Client: The target is the CRISPR system Cms protein Csm2, from Pasteurellaceae.

Target sequence: MIKEIEKITFGAGKPATIFSDIADECAKLIKKNKDVNTTTQTRKFYDELAIWNERVQQAKNQDTKFKELLPFIKMLKAKVAYAKGRNHIDENFVKVFNKVIDEINDRETLRDAKLFMEAVIGYCKLYELTND

Starting minibinder sequence: MNVNLSPTTAAEARRALRRLRREFRIALARRGGDDEDEIREDFSFLAGVLADLIRRGDYRDFGKFLRFLVRYVEMLAA

Computed backbone of the complex, before any changes:
């Protein structure tokens, strides 16, 4: 059981430190193995999530658009599983990302998920740039 | 670099971010190299994280993240 991942909660119940300390903890978990999980590989999953969030935010009826797009947001779990099979990312990234997708159920939690992954990738990049 | 590392207001944080962006542009221009676009993309993403923290009023984490990014810009200038 990975304690950092259990803390990932979005929406009304999200912890005060969801975009700070919890994101940092998950980034440390992801950067444990320096041979995989490069920001180049992991950022593309954030980029896709950010696109879906933007389309919902720009929609005339955001709740309707979210429901329309939710199956494609969920498809990201399959894409991350495929990337793990190619050994560019590991199980730690998969577990973090899958938990993030699992916590998305409306436009608010989608926005939280995008912001959370932004913070995680940000800390991951900082560790790459300062641990060398 | 002369950047306020402990801002407690949005105005202070925005000033710190503007100074950091200016110092980055100067450091990158003087450094050069064929990796310039990659460095610019990395900085743009990280500066975006700082901007989001300002919008949310999270100045403790802004200061934490800012200190790392200042060190990164100083490494580019070295």
């Amino acid at each position: 059981m990975i304690k950092e991942i259990e803390k990932i909660t979005f929406g009304a119940g999200k912890p005060a430190t969801i975009f700070s300390d919890i994101a940092d903890e998950c980034a440390k978990l992801i950067k444990k193995n320096k041979d995989v999980n490069t920001t180049t590989q992991t950022r593309k999953f954030y980029d896709e999530l950010a696109i879906w969030n933007e389309r919902v935010q720009q929609a005339k009826n955001q709740d309707t658009k979210f429901k329309e797009l939710l199956p494609f947001i969920k498809m990201l779990k399959a894409k991350v599983a495929y990337a793990k099979g190619r050994n560019h990312i590991d199980e730690n990234f998969v577990k973090v990302f899958n938990k993030v997708i699992d916590e998305i159920n409306d436009r608010e939690t989608l926005r939280d998920a995008k912001l959370f992954m932004e913070a995680v990738i940000g800390y991951c990049k900082l560790y790459e740039l300062t641990n060398d | 670099m002369n950047v306020n590392l402990s801002p407690t207001t949005a105005a202070e944080a925005r000033r710190a971010l503007r100074r950091l962006r200016r110092e980055f542009r100067i450091a990158l221009a003087r450094r050069g190299g064929d990796d310039e676009d990659e460095i610019r993309e990395d900085f743009s993403f990280l500066a975006g994280v700082l901007a989001d923290l300002i919008r949310r009023g999270d100045y403790r984490d802004f200061g934490k993240f800012l200190r790392f990014l200042v060190r990164y810009v100083e490494m580019l200038a070295a």

Consultant: Every structure and binding outcome here is a computed prediction, not a measurement.

Client: Would V49Q strengthen the starting binder's grip on the target?

Consultant: No, it is predicted to weaken it. A small hydrophobic side chain in the binder's second helix becomes longer and polar, but neither version has a reliable placement on the target, so contacts cannot explain the result. The start remains the reference, our best design so far.

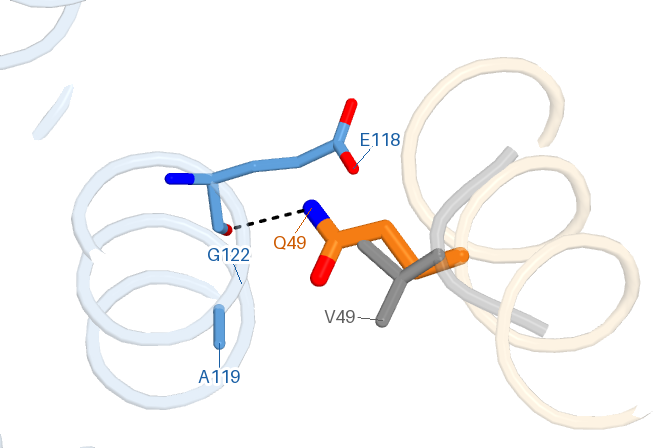
V49Q near target Glu118, Ala119 and Gly122, with the old side chain gray, the new one orange and target residues blue. Each close-up shows one of several predicted models, with close polar atoms joined by dashes; the text goes by what most predictions agree on, which may be fewer bonds.

Client: What do you predict for D58E?

Consultant: Much stronger predicted engagement. The design now settles into a defined position, with Glu58, in a binder loop, resting against target Phe19. The charge is unchanged, so glutamate's extra methylene may supply the reach to that ring. This variant becomes the reference.

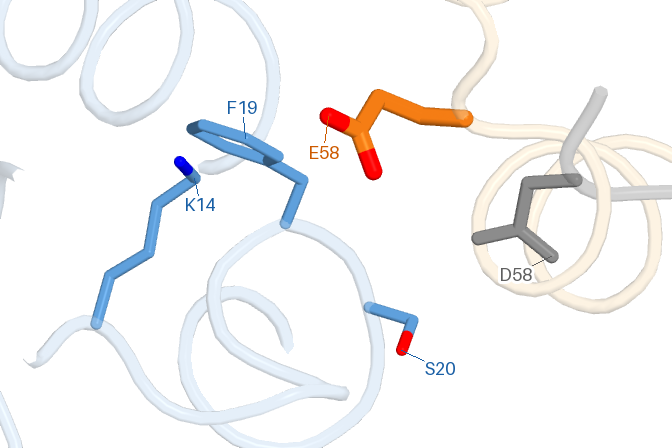
D58E beside target Lys14, Phe19 and Ser20.

Client: With K64I, would the binder hold on more firmly?

Consultant: No, far less firmly in the model. In the binder's third helix, Lys64 lies against target Ser20, Asp24 and Tyr123 and forms salt bridges with Asp21 and Asp24. With isoleucine, no dependable binding arrangement emerges, probably because a short, uncharged side chain cannot pair with that acidic patch.

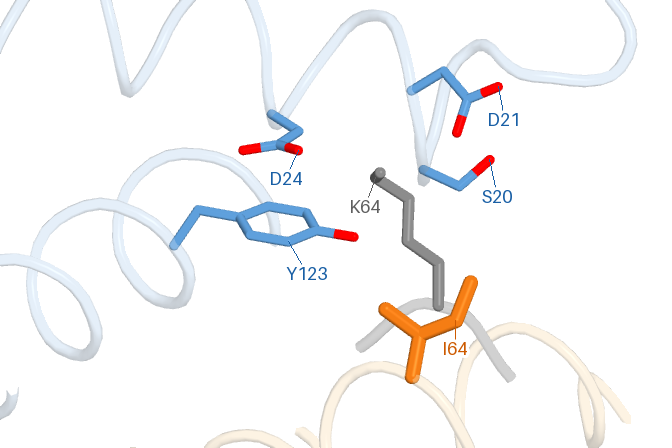
K64I with target Ser20, Asp21, Asp24 and Tyr123.

Client: Would F65M be a step backward?

Consultant: Yes, predicted binding worsens sharply. Binder Phe65, in the third helix, covers target Gly122, Tyr123 and Leu126. Methionine keeps the backbone hydrogen bond to Tyr123 but trades Leu126 for Ala119. Binder Leu46 also loses target Lys125, although binder Asp61 gains a hydrogen bond to the target's Phe19 backbone. A broad ring probably fills the space beside glycine better than a flexible chain.

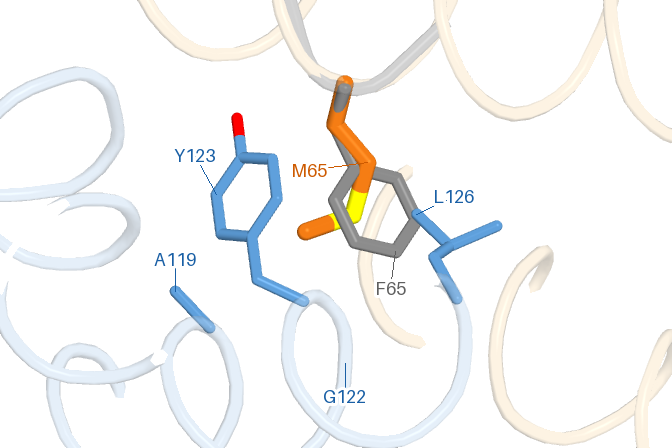
F65M with target Ala119, Gly122, Tyr123 and Leu126.

Client: Would F65V tighten the grip?

Consultant: No, the computed grip is much weaker. Where the binder's ring meets target Gly122, Tyr123 and Leu126, valine leaves the whole placement uncertain. Taken with methionine, this suggests that being hydrophobic is not enough here: size and shape matter too. Phe65 stays.

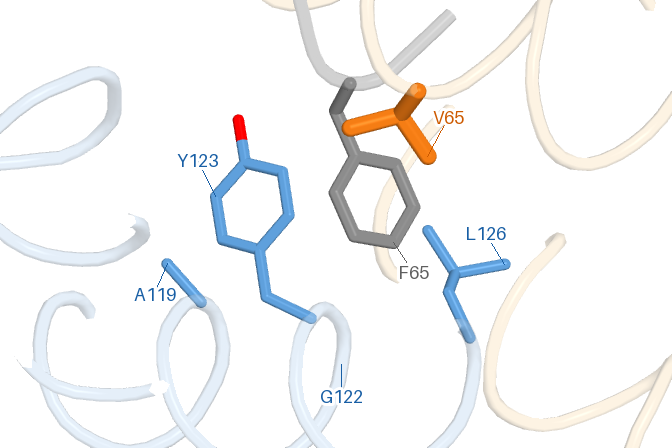
F65V near target Ala119, Gly122, Tyr123 and Leu126.

Client: Predict the consequence of M75A for target engagement.

Consultant: Expect far weaker engagement. Met75, near the end of the binder's third helix, touches target Thr130, and with alanine the model cannot place the binder convincingly. Losing side-chain bulk may matter, but there are no trustworthy new contacts to show how.

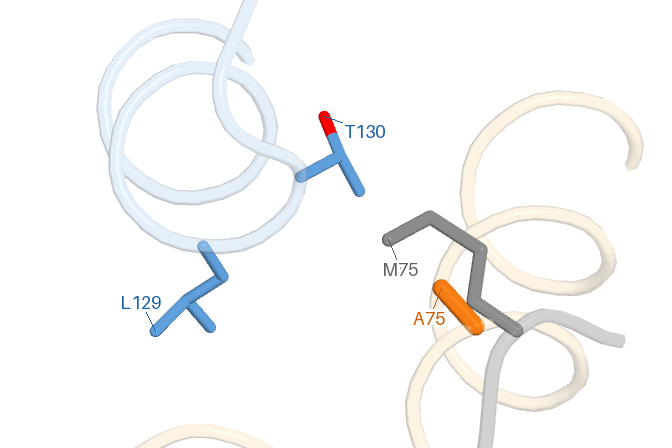
M75A beside target Leu129 and Thr130.

Client: If the binder carries F68L, does it hold the target more firmly?

Consultant: Yes, more firmly, by the prediction. In the binder's third helix, Phe68 meets target Tyr123, Leu126, Tyr127 and Thr130, and leucine keeps all but Thr130. Binder Leu69 now reaches target Leu126, while binder Asp61 leaves Phe19. Binder Lys64 gains a hydrogen bond to target Tyr127, but loses its Asp21 salt bridge and approaches the like-charged Lys28. The changes are mixed, though a smaller side chain may let the helix seat better. F68L joins D58E in the reference.

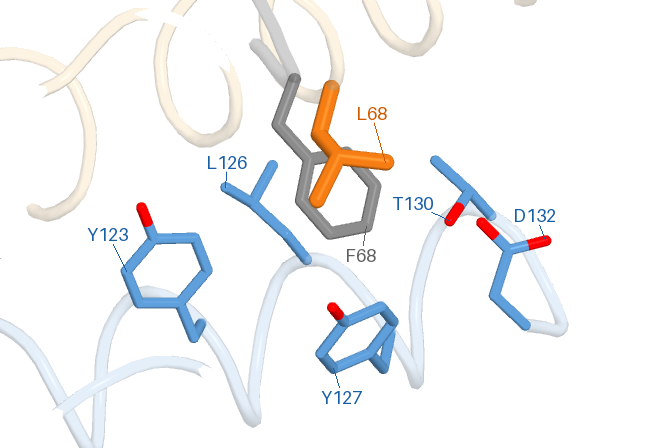
F68L with target Tyr123, Leu126, Tyr127 and Thr130.

Client: Would K64Y set this binder back?

Consultant: Yes, modelled binding is far worse. Tyrosine touches target Ser20, Asp24 and Tyr123, but offers Asp24 a hydrogen bond in place of lysine's salt bridge, and the bond to target Tyr127 goes. Binder Phe65, Leu68 and Leu69 also lose contacts. As with isoleucine, the missing positive charge is a likely cause.

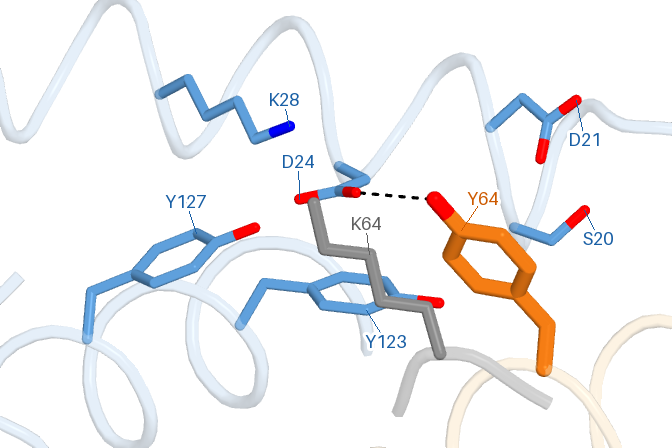
K64Y among target Ser20, Asp24, Lys28, Tyr123 and Tyr127.

Client: Would Y72M strengthen the grip?

Consultant: No, it greatly weakens the predicted grip. Tyr72, in the binder's third helix, leans on target Leu129, which methionine only grazes. The binder shifts: its Asp42, Phe45 and Arg60 pick up target Arg43, Tyr46 and Asp21, respectively, while its Leu46 loses Gly122 and Leu126 and its Val49 loses Glu118. The ring may help keep the binder aligned.

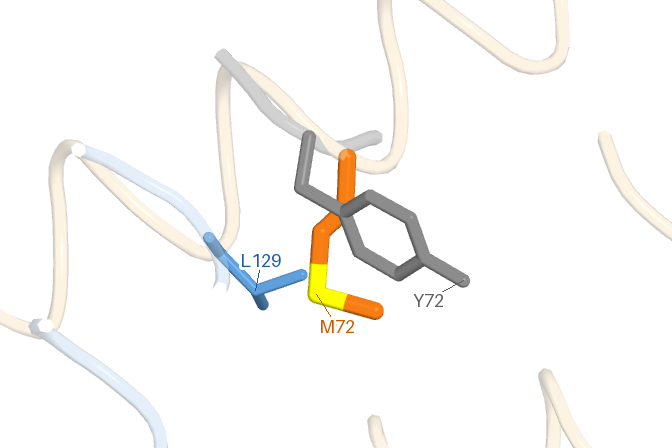
Y72M beside target Leu129, with the old binder laid onto the new pose.

Client: What should Y72Q do to engagement?

Consultant: It is predicted to weaken it greatly. Glutamine scarcely reaches target Leu129, and the binder shifts again. Despite new contacts with target Arg43 and Tyr46, binder Leu46 comes off Gly122 and Leu126, and binder Arg56 replaces Leu53 against target Phe19. A flexible chain, polar or not, seems a poor substitute for the ring.

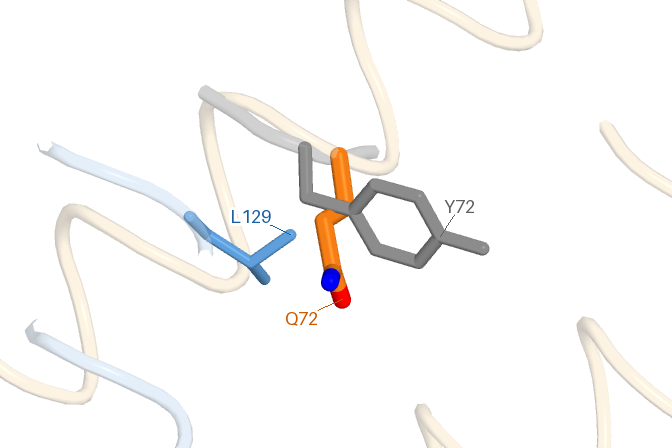
Y72Q beside target Leu129, with the old binder superimposed on the new pose.

Client: With Y72F, would the hold be firmer?

Consultant: No, the computed hold is about as firm as before. Phenylalanine rests on target Leu129 as tyrosine does, which suggests that the aromatic ring matters and the hydroxyl is dispensable. The reference keeps Tyr72.

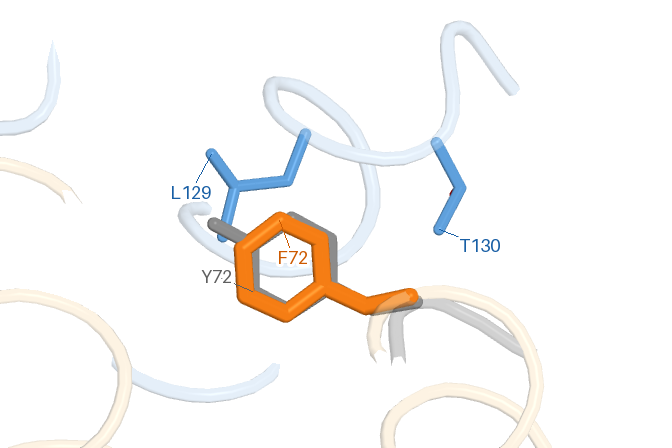
Y72F with target Leu129 and Thr130.

Client: Would L46E be a step backward?

Consultant: Yes, a large one for predicted binding. Leu46, in the binder's second helix, nestles against target Gly122, Lys125 and Leu126. With glutamate the binder docks differently, its Glu46 touching target Phe72 and pairing with Lys79, close to the like-charged Glu48. The original, largely nonpolar patch probably cannot accommodate a buried charge.

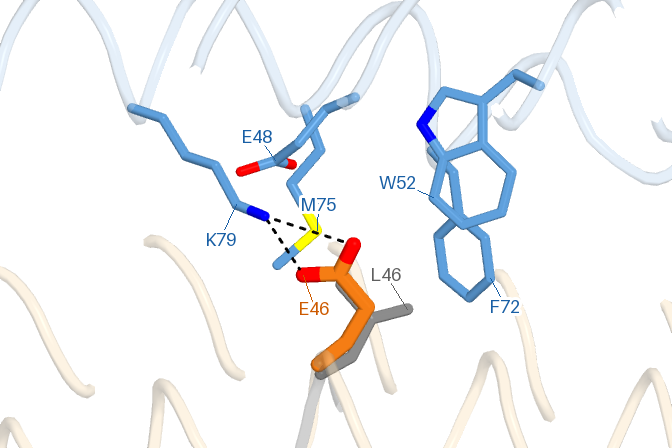
L46E near target Glu48, Phe72 and Lys79, with the old binder overlaid on the new pose.

Client: Would D61A improve the grip in this round?

Consultant: Yes, it strengthens predicted binding. Asp61, early in the binder's third helix, has a backbone hydrogen bond to target Ser20, whereas alanine sits against both Phe19 and Ser20. Binder Lys64 regains target Ser20 and the Asp21 salt bridge, leaving Lys28 and Tyr127. Binder Tyr72 adds target Thr130, though binder Leu53 loses Phe19. A small, neutral side chain plausibly suits a spot between an aromatic ring and an acidic patch. D61A is carried into the reference.

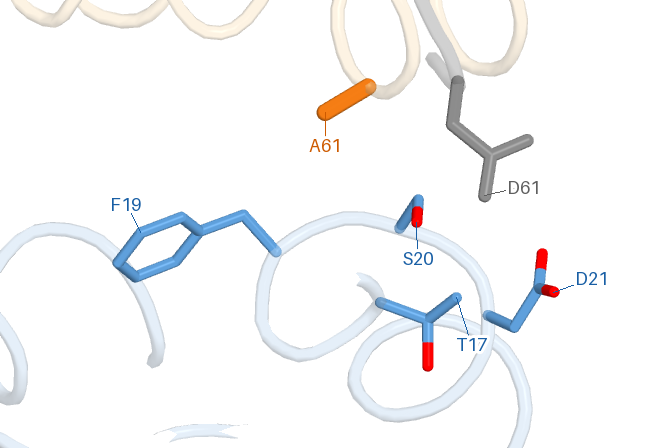
D61A with target Thr17, Phe19, Ser20 and Asp21.

Client: What is your prediction for M75Y?

Consultant: Essentially no change in modelled engagement. Tyrosine gives up methionine's contact with target Thr130 and finds no lasting partner. Binder Arg71 also loses its salt bridge to target Asp132, and binder Tyr72 loses Thr130. Touching Thr130 therefore does not explain why alanine fares so poorly; a large side chain may help in some other way. Met75 stays.

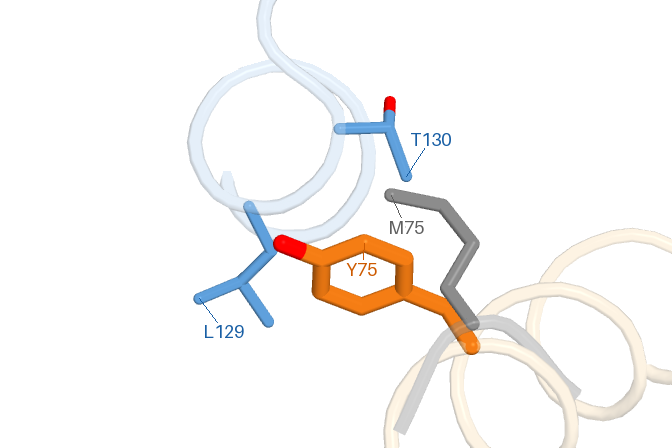
M75Y near target Leu129 and Thr130.

Client: Would a binder with L53I hold on more firmly?

Consultant: No, less firmly, according to the model. Leu53, in the binder's second helix, presses against target Leu115, while isoleucine only brushes it. Binder Ala61 also loses target Phe19, and binder Lys64 loses Ser20. The two side chains are the same size, so branching nearer the backbone probably spoils the fit.

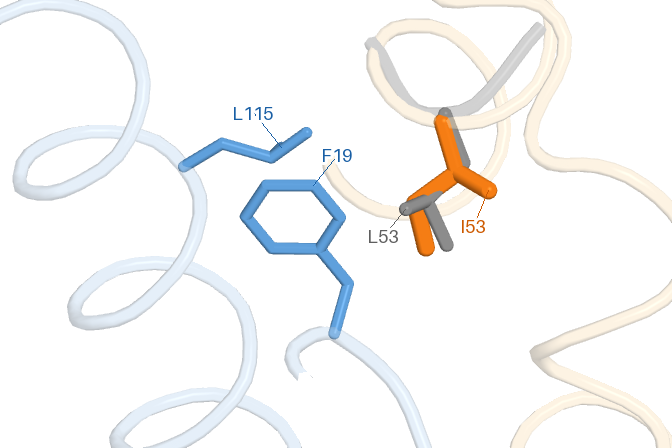
L53I with target Phe19 and Leu115.

Client: Would D52S lose ground?

Consultant: No, predicted binding more or less stands still. Asp52, in the binder's second helix, forms a salt bridge with target Lys114 but also lies against the negatively charged Glu118. Serine hydrogen-bonds to Glu118 instead. Losing an attraction and a repulsion together may even out. The reference is unchanged.

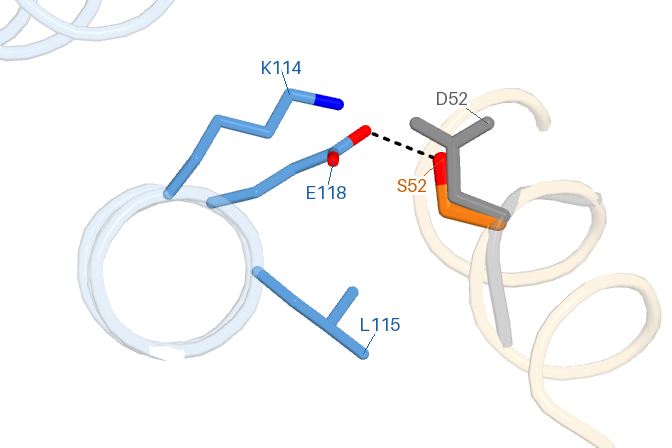
D52S with target Lys114, Leu115 and Glu118.

Client: Would L69R strengthen binding?

Consultant: No, computed binding is far weaker. Leu69, in the binder's third helix, makes a hydrophobic contact with target Leu126. With arginine the binder has no credible docking position, perhaps because a long, charged side chain fits poorly against that nonpolar surface.

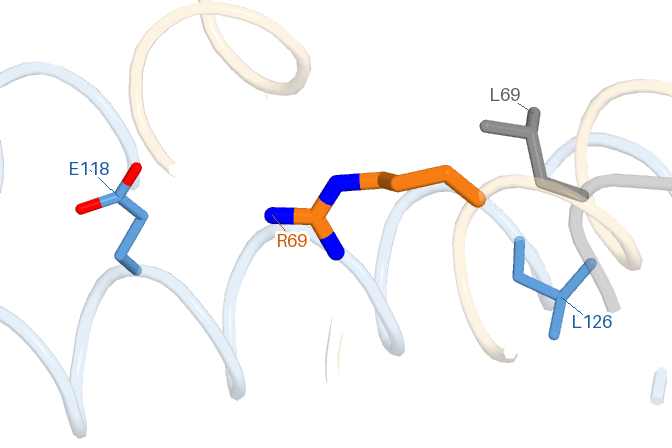
L69R near target Glu118 and Leu126.

Client: Predict the effect of D52N.

Consultant: Expect about the same engagement. Asparagine gives up the salt bridge to target Lys114, but stays against Glu118 and replaces the charge repulsion there with a hydrogen bond. As with serine, the trade appears balanced. The reference keeps Asp52.

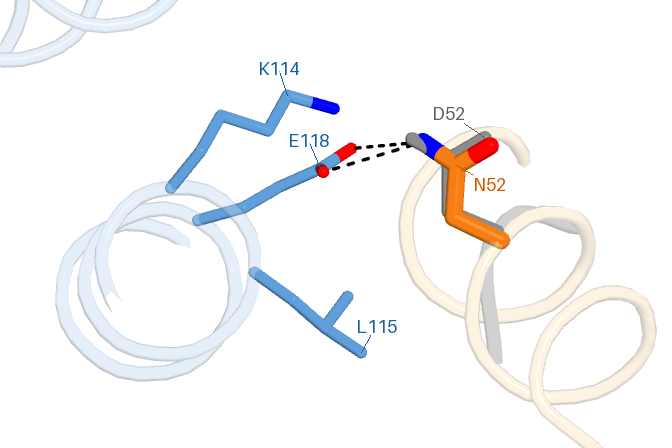
D52N beside target Lys114, Leu115 and Glu118.

Client: With L68K, would the binder hold more firmly?

Consultant: No, about as firmly as before in the prediction. Lysine keeps leucine's contact with target Tyr123 but not with Leu126 or Tyr127, and binder Leu69 loses Leu126 too. Lysine's hydrocarbon stem may partly stand in for leucine, though the contacts do not explain why the losses cost so little. Leu68 stays.

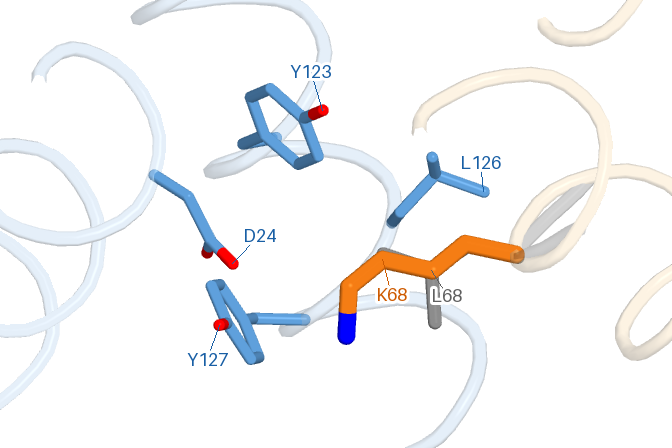
L68K with target Asp24, Tyr123, Leu126 and Tyr127.

Client: Which variant ranks best overall?

Consultant: The one with the mutations D58E, F68L and D61A. Its predicted binding is far better than the start's, and its interface is modelled with confidence.

Its sequence is: MNVNLSPTTAAEARRALRRLRREFRIALARRGGDDEDEIREDFSFLAGVLADLIRRGEYRAFGKFLRLLVRYVEMLAA

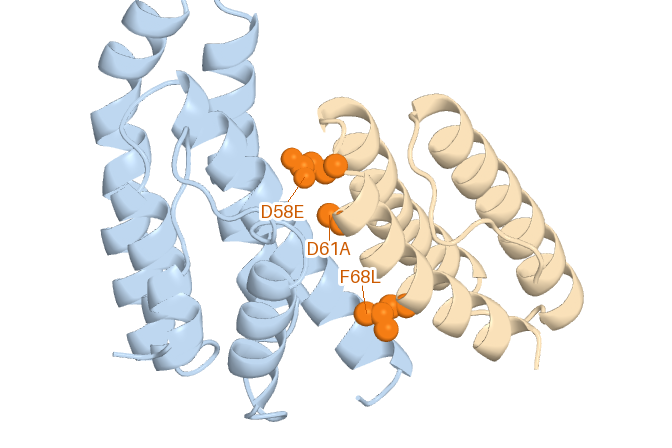
The whole final complex, with the target pale blue, the binder pale orange and side chains that differ from the start as orange spheres.

Client: What does this target want from a binder?

Consultant: The predictions favor a hydrophobic face against the target helix bearing Leu115, Gly122, Tyr123, Leu126 and Leu129. On the binder, that means leucines at 46, 53 and 69, phenylalanine at 65 and an aromatic ring at 72. Leucine is preferred to phenylalanine at 68, where lysine is also tolerated. Toward target Phe19 and Ser20, they favor binder Glu58 and a small, neutral Ala61, with a positive Lys64 to meet target Asp21 and Asp24.

Binder position 52 accepts aspartate, serine or asparagine, and 75 accepts methionine or tyrosine but not alanine. The predictions argue against putting charge at 46 or 69, removing it from 64, losing the rings at 65 or 72, or using isoleucine at 53. Less certainly, they also prefer valine to glutamine at 49.